Designing a minibinder for a DsrE/DsrF-like protein

The target is a DsrE/DsrF-like family protein from Pseudomonadota, possibly a single domain of it.

Target sequence: MKKLLTTSVLAVALMSPMMVSASEAVDKVLITLTSSEQQTRGMAMVLGNMMQAKGAKVSVLLCDTAGDMALKGHTSEPLKPKDVTPEQLMQKLISGGAKVDVCALYLPNKGVGTDALLSGIGAAKPPVMAAALIDADTRVFNF

Its site combines two helical stretches, one bearing V46, N49, M50, Q52, A53 and K54 and the other Q88, L89 and K92, with the loop residues G55 and P81 to V84.

The 68-residue binder starts as: QNLPEWERRFLREMDSLIRQIDESGGNISEELRTDARVKLLLADFAIANEDVSEEFREKARRLDERLN

Co-folded model of the target and the binder:
């Protein structure tokens, strides 16, 4: 009769608390909009509004012909099914706290001054926009 | 019960629009009508693509009825 060795294999079940950084799914969003297409402009503004509703801090940069959306007196065709325009969706986004600016090249190439822009819309400063584009906490979407 | 914050905010905004329309006495300004149409478009996308509450669906329907 031989007593067998008790091999104490210490199974260290390390319950490491995985410290997942508490993060909102998205903190800051920059939408760049260059498209001349009515539906593309519309969907960019729909998604902007939906992201803002989900807690994102939304900024919009309007470049090229999309800068026309920022002009006083600008009109465009309503989109089905609710007969709203991308400009109306943009105004809702602004009322929710979004910052909307035109690209720095827009005004001089359009031949107008800042007085032609809708209230609350300005011209972006290229160094500020460059910083936003490389910011690790900002998601950038191009339309 | 435990609705997401985005849905609760959306519900409050729809309630505000319904209240403003009801207070207008049937004389809805073009601005208020536009605001309601924008909100309904966003509501339609949420209903079609999200698991929204029955309260959300009912509120959107009530807002839509106010515009017709």
């Amino acid at each position: 009769m031989k007593k067998l060795l008790t091999t104490s294999v210490l199974a260290v079940a390390l319950m490491s608390p995985m410290m997942v950084s508490a993060s909102e799914a998205v903190d800051k969003v920059l939408i760049t909009l260059t498209s001349s297409e009515q539906q593309t402009r519309g969907m960019a503004m729909v998604l902007g509004n939906m992201m803002q509703a989900k807690g994102a801090k939304v900024s919009v940069l309007l470049c090229d012909t999309a800068g026309d959306m920022a002009l006083k007196g600008h009109t465009s065709e309503p989109l089905k099914p609710k007969d709203v325009t991308p400009e109306q969706l943009m105004q809702k986004l602004i009322s929710g706290g979004a910052k909307v600016d035109v690209c720095a090249l827009y005004l001089p190439n359009k031949g107008v001054g800042t007085d032609a822009l809708l209230s609350g819309i300005g011209a972006a400063k290229p160094p500020v926009m460059a910083a936003a584009l490389i910011d690790a906490d900002t998601r950038v979407f191009n339309f | 019960q435990n609705l997401p914050e985005w849905e609760r905010r959306f519900l409050r905004e729809m309630d505000s629009l319904i209240r403003q329309i009801d207070e207008s006495g049937g004389n809805i300004s073009e601005e208020l009508r536009t605001d309601a149409r924008v909100k309904l478009l966003l509501a339609d996308f949420a209903i079609a693509n999200e698991d929204v509450s029955e309260e959300f669906r009912e509120k959107a329907r009530r807002l839509d009825e106010r515009l017709n």

All structures here are predictions, and every binding outcome is computed from their interfaces rather than measured. Each mutant is compared with the parent, the best design so far, and its mutations are kept only if it becomes the new parent.

Q: Binder E13 has no steady target contact, and L40 rests against target K82. After E to Q at position 13 and L to F at position 40, does the binder bind more or less avidly?

A: Less avidly, the prediction suggests. The mutant cannot be placed reliably on the target, so contacts offer no explanation and neither mutation can be singled out.

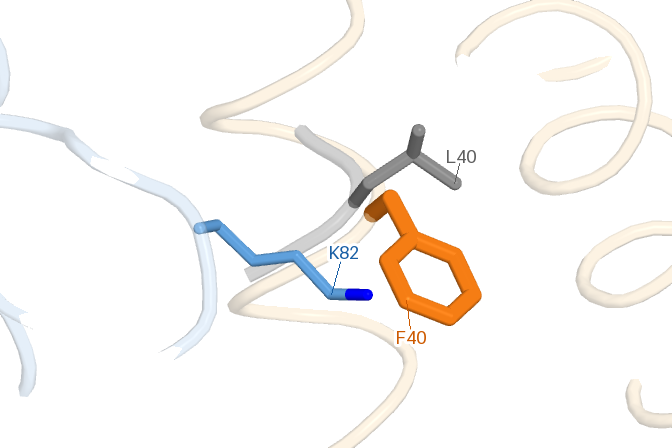
L to F at position 40 beside target K82, with the old side chain gray, the new one orange and target residues blue. Each close-up shows one of several predicted models, with close polar atoms joined by dashes; some don't hold up in repeat predictions, and the text doesn't count them.

Q: Binder W6 lies against target K54, and L40 against target K82. What are W to M at position 6 and L to D at position 40 likely to do to binding?

A: Likely enhance it, by a large predicted margin, and this mutant becomes the parent. M6 meets target A53 and K54, while D40 adds a salt bridge to target K82. Binder R9 gains a hydrogen bond to the backbone of target Q52, and binder F10 reaches target M50 and A53. Charge pairing probably helps, and the slimmer methionine may let helix 1 settle closer, but their shares are unknown.

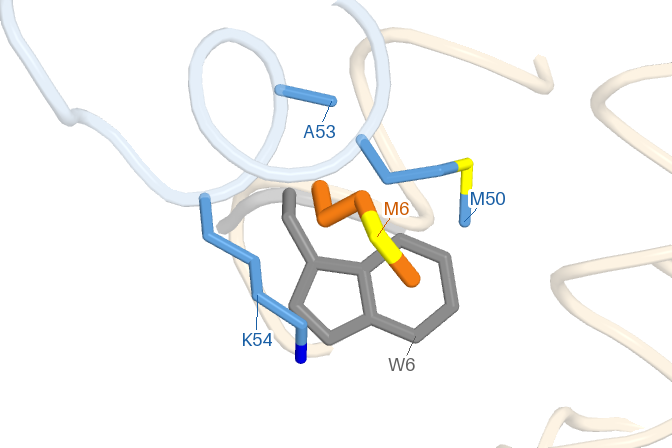
W to M at position 6, with target M50, A53 and K54.

Q: Binder K39, in helix 2, sits near the likewise positive target K92. If K to M at position 39 were the only difference from the parent, would binding remain the same?

A: No, it is predicted to increase, giving a new parent. M39 only grazes target K92, so relief of repulsion is the likely reason. Binder M6 gains a backbone hydrogen bond with target A53, binder L41 reaches target V84, and binder L42 trades target M50 for K92.

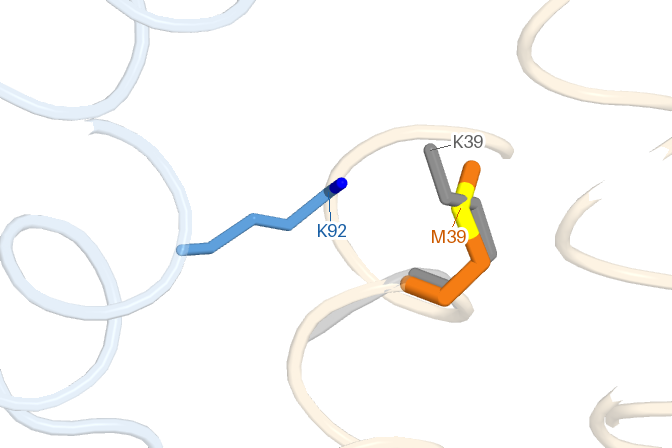
K to M at position 39, with target K92.

Q: Binder T34, in helix 2, leans on target Q88. What does T to I at position 34 do to binding?

A: Nothing notable; predicted binding holds steady, and the parent keeps T34. Isoleucine meets the same glutamine, whose polar side chain may offer little reward for extra hydrophobicity.

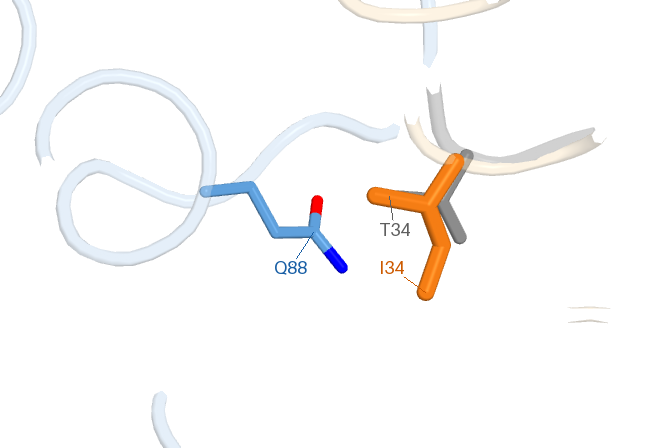
T to I at position 34, with target Q88.

Q: Binder D40 forms a salt bridge with target K82. True or false: D to W at position 40 would cost the binder some binding.

A: True, predicted binding drops. Tryptophan still touches the lysine but cannot pair with its charge, which is probably what matters here. Binder V38 gains target L89, while binder M6 loses its backbone hydrogen bond.

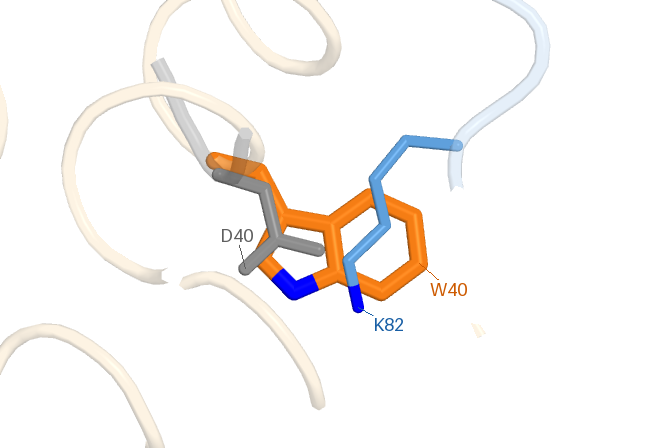
D to W at position 40, with target K82.

Q: Binder T34 contacts target Q88, and R37 brushes target K82 and V84. Tell me if T to Q at position 34 with R to Q at position 37 compromises binding.

A: Yes, modelled binding is compromised. Q34 keeps target Q88, and Q37 skims target K82, D83 and V84. Such similar contacts do not explain the loss.

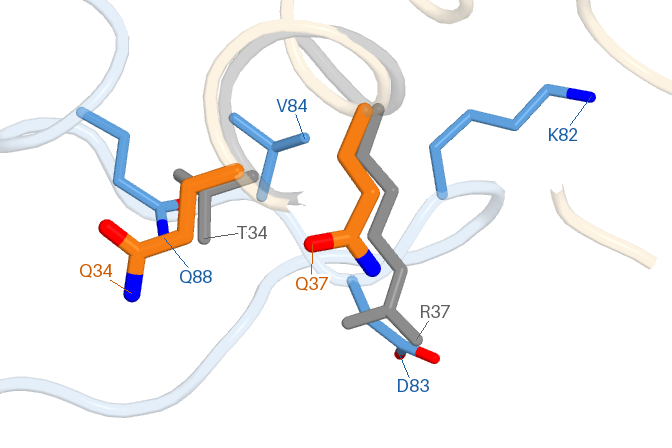
T to Q at position 34 and R to Q at position 37, with target K82, D83, V84 and Q88.

Q: Binder R9 hydrogen-bonds to the backbone of target Q52 and lies against A53; binder D44 forms a salt bridge with target K82. After R to L at position 9 and D to P at position 44, is binding more or less avid?

A: Less avid, by prediction. L9 retains only target A53, and P44 has no steady contact. Either lost polar interaction could matter, and proline may also disturb helix 2.

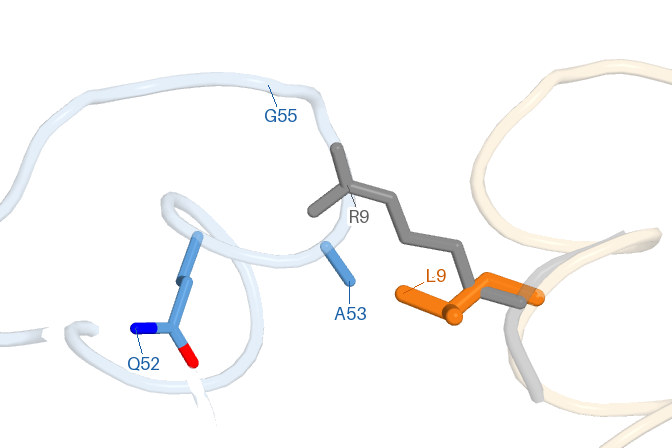
R to L at position 9, with target Q52, A53 and G55.

Q: Binder F10 touches target A53, and V38 nestles among target V84, Q88 and K92. What are F to M at position 10 and V to W at position 38 likely to do to binding?

A: Likely diminish it, and the predicted loss is large. No trustworthy bound arrangement emerges. Tryptophan may overfill the valine's space, though the mutation at position 10 could also contribute.

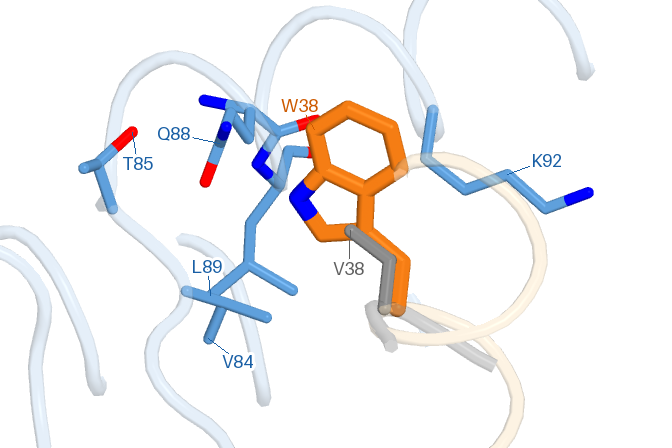
V to W at position 38, with target V84, T85, Q88, L89 and K92.

Q: Binder F45, in helix 2, rests on target V46. If F to I at position 45 were the only difference from the parent, would binding remain the same?

A: No, it is expected to decrease. I45 still meets target V46, but binder L41 loses target V84 and L89, and binder L42 loses target V46. The broad ring may help seat these neighbouring leucines.

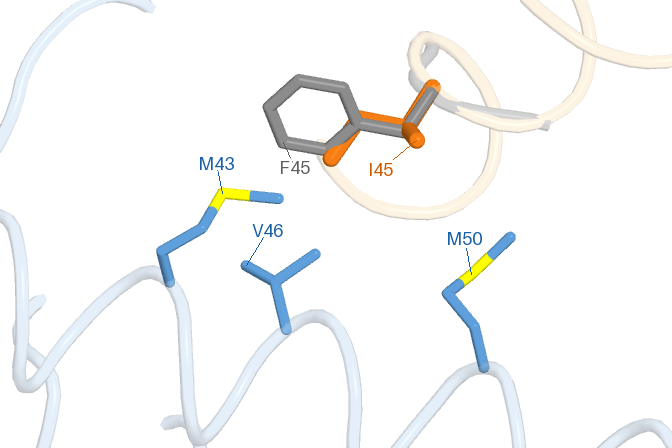
F to I at position 45, with target M43, V46 and M50.

Q: Binder E5, in helix 1, just grazes target A53. What does E to L at position 5 do to binding?

A: It strengthens predicted binding, and this mutant becomes the parent. L5 lightly brushes target A53, K54 and G55, while binder M6 loses its backbone hydrogen bond. These contacts hardly explain the gain; perhaps leucine is easier than glutamate to shield from water at this edge.

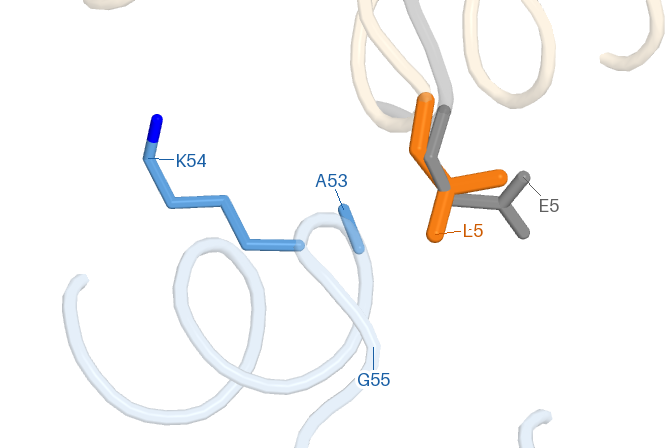
E to L at position 5, with target A53, K54 and G55.

Q: Binder R37 skims target K82, D83 and V84, and F45 covers target V46 and M50. True or false: R to P at position 37 with F to A at position 45 would cost some binding.

A: True, computed binding falls. P37 brushes target K82 and V84, and A45 scarcely reaches target V46 and M50. Lost hydrophobic packing, a proline straining helix 2, or both may be responsible.

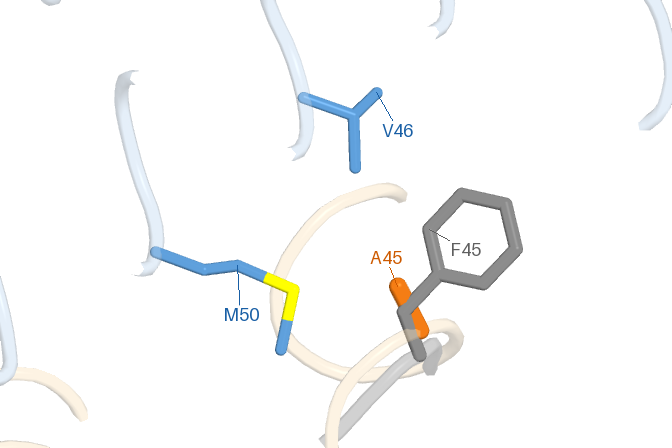
F to A at position 45, with target V46 and M50.

Q: Binder N2, in a loop, has no steady contact, and L5 grazes target A53, K54 and G55. Tell me if N to E at position 2 with L to E at position 5 compromises binding.

A: Yes, predicted binding suffers, although contacts at both positions are unchanged. Undoing the earlier gain at position 5 is the likely cause, but an effect of E2 remains possible.

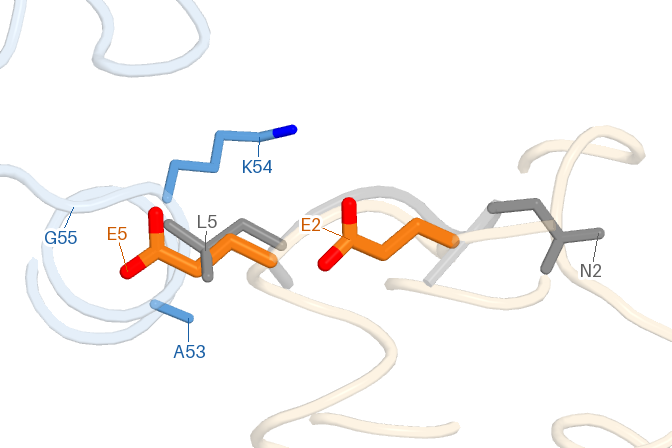
N to E at position 2 and L to E at position 5, with target A53, K54 and G55.

Q: Binder A46, in helix 2, makes faint contact with target M50. After A to K at position 46, does the binder bind more or less avidly?

A: Far less avidly, the prediction suggests. K46 still only grazes that methionine. Binder F10 and L42 gain contact with it, but binder F45 loses it and binder R9 slips off target A53. The long side chain may shift how both helices sit.

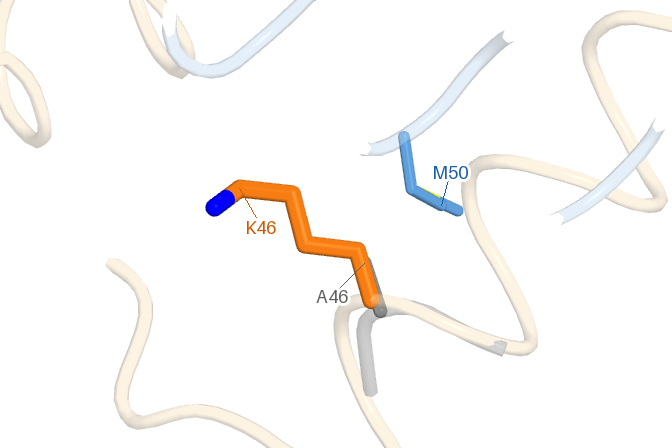
A to K at position 46, with target M50.

Q: With binder A46 again lightly touching target M50, what is A to M at position 46 likely to do to binding?

A: Likely diminish it, with a large predicted drop. M46 finds no steady target contact, while binder L42 picks up target M50. Since charged and nonpolar replacements both fare badly, size is probably the problem.

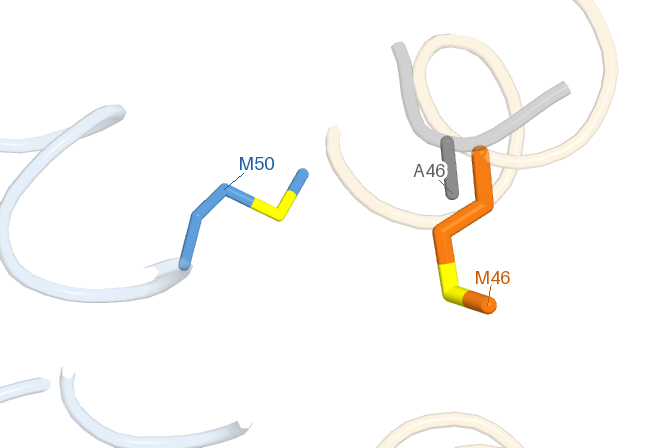
A to M at position 46, with target M50.

Q: Binder M6 contacts target M50, A53 and K54, and L41 sits among target P81, K82, V84 and L89. If M to W at position 6 and L to F at position 41 were the only differences from the parent, would binding remain the same?

A: No, it is predicted to decrease. W6 loses target M50, while F41 keeps the leucine's partners. Binder F45 and D44 lose packing against target M50 and K82 respectively, which binder F10 and R37 pick up, and binder R9 hydrogen-bonds to the backbone of target A53. Either larger ring may be shifting the fit.

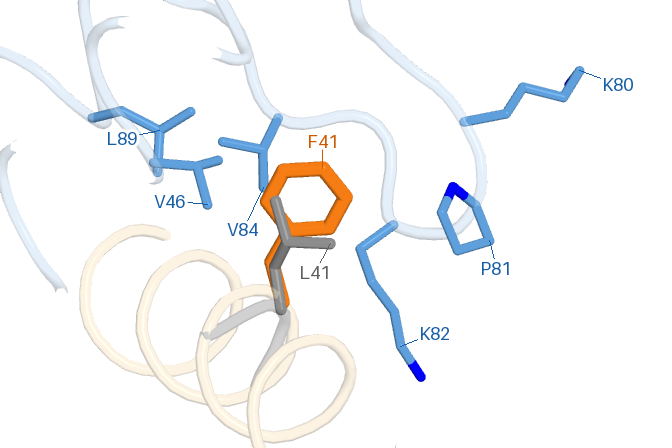
L to F at position 41, with target V46, K80, P81, K82, V84 and L89.

Q: Binder L5 brushes target A53, K54 and G55. What does L to F at position 5 do to binding?

A: It weakens modelled binding. F5 presses more closely on target K54 and G55, but binder D44 loses its packing against target K82. A ring at this edge may disturb the fit across the site.

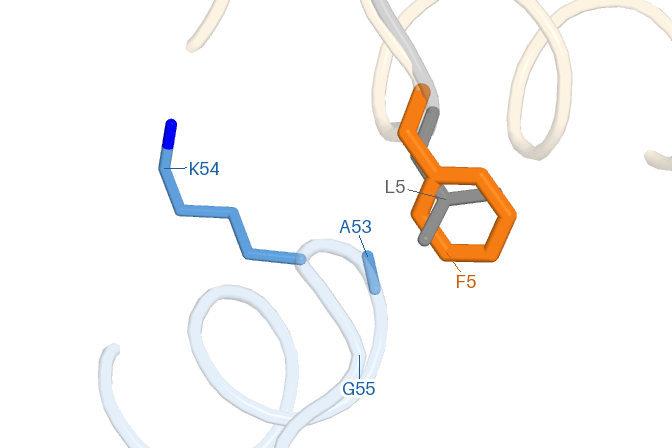
L to F at position 5, with target A53, K54 and G55.

The best design carries E to L at position 5, W to M at position 6, K to M at position 39 and L to D at position 40. It is predicted to bind far better than the start, with a confidently modelled interface.

Final sequence: QNLPLMERRFLREMDSLIRQIDESGGNISEELRTDARVMDLLADFAIANEDVSEEFREKARRLDERLN

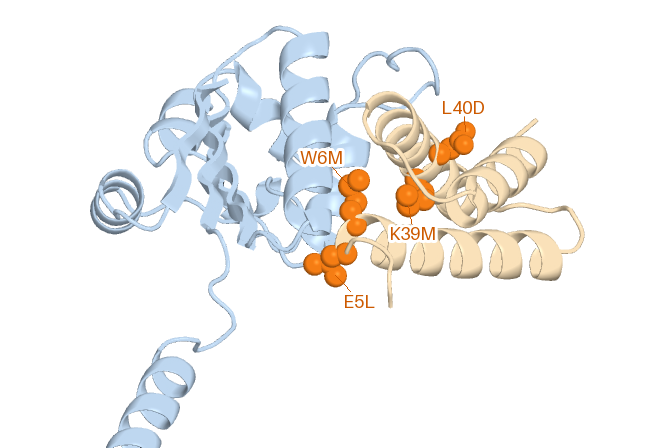
The final complex, with the target pale blue, the binder pale orange and side chains that differ from the start as orange spheres.

The predictions favor a hydrophobic face on binder helix 2: a compact V38 against target V84, Q88 and K92, L41 against the P81 loop and L89, L42 against V46, N49 and K92, and an aromatic F45 over V46 and M50. From helix 1, flexible M6 and aromatic F10 cover target A53, and R9 hydrogen-bonds to the backbone of target Q52. At the edges, leucine suits binder position 5 better than glutamate or phenylalanine, while position 34 accepts threonine or isoleucine.

They also favor acids facing the target's lysines. In the final model, binder D40 and D64 pair with target K82, with binder D44 alongside, while binder E50 pairs with target K54 and binder E13 with target K92. On the binder, the predictions argue against a positive charge at 39, an uncharged bulky residue at 40, a smaller side chain at 45 and especially a long one at 46. Large rings at 6, 38 or 41 and prolines in helix 2 also look unfavorable, though that evidence comes only from paired mutations.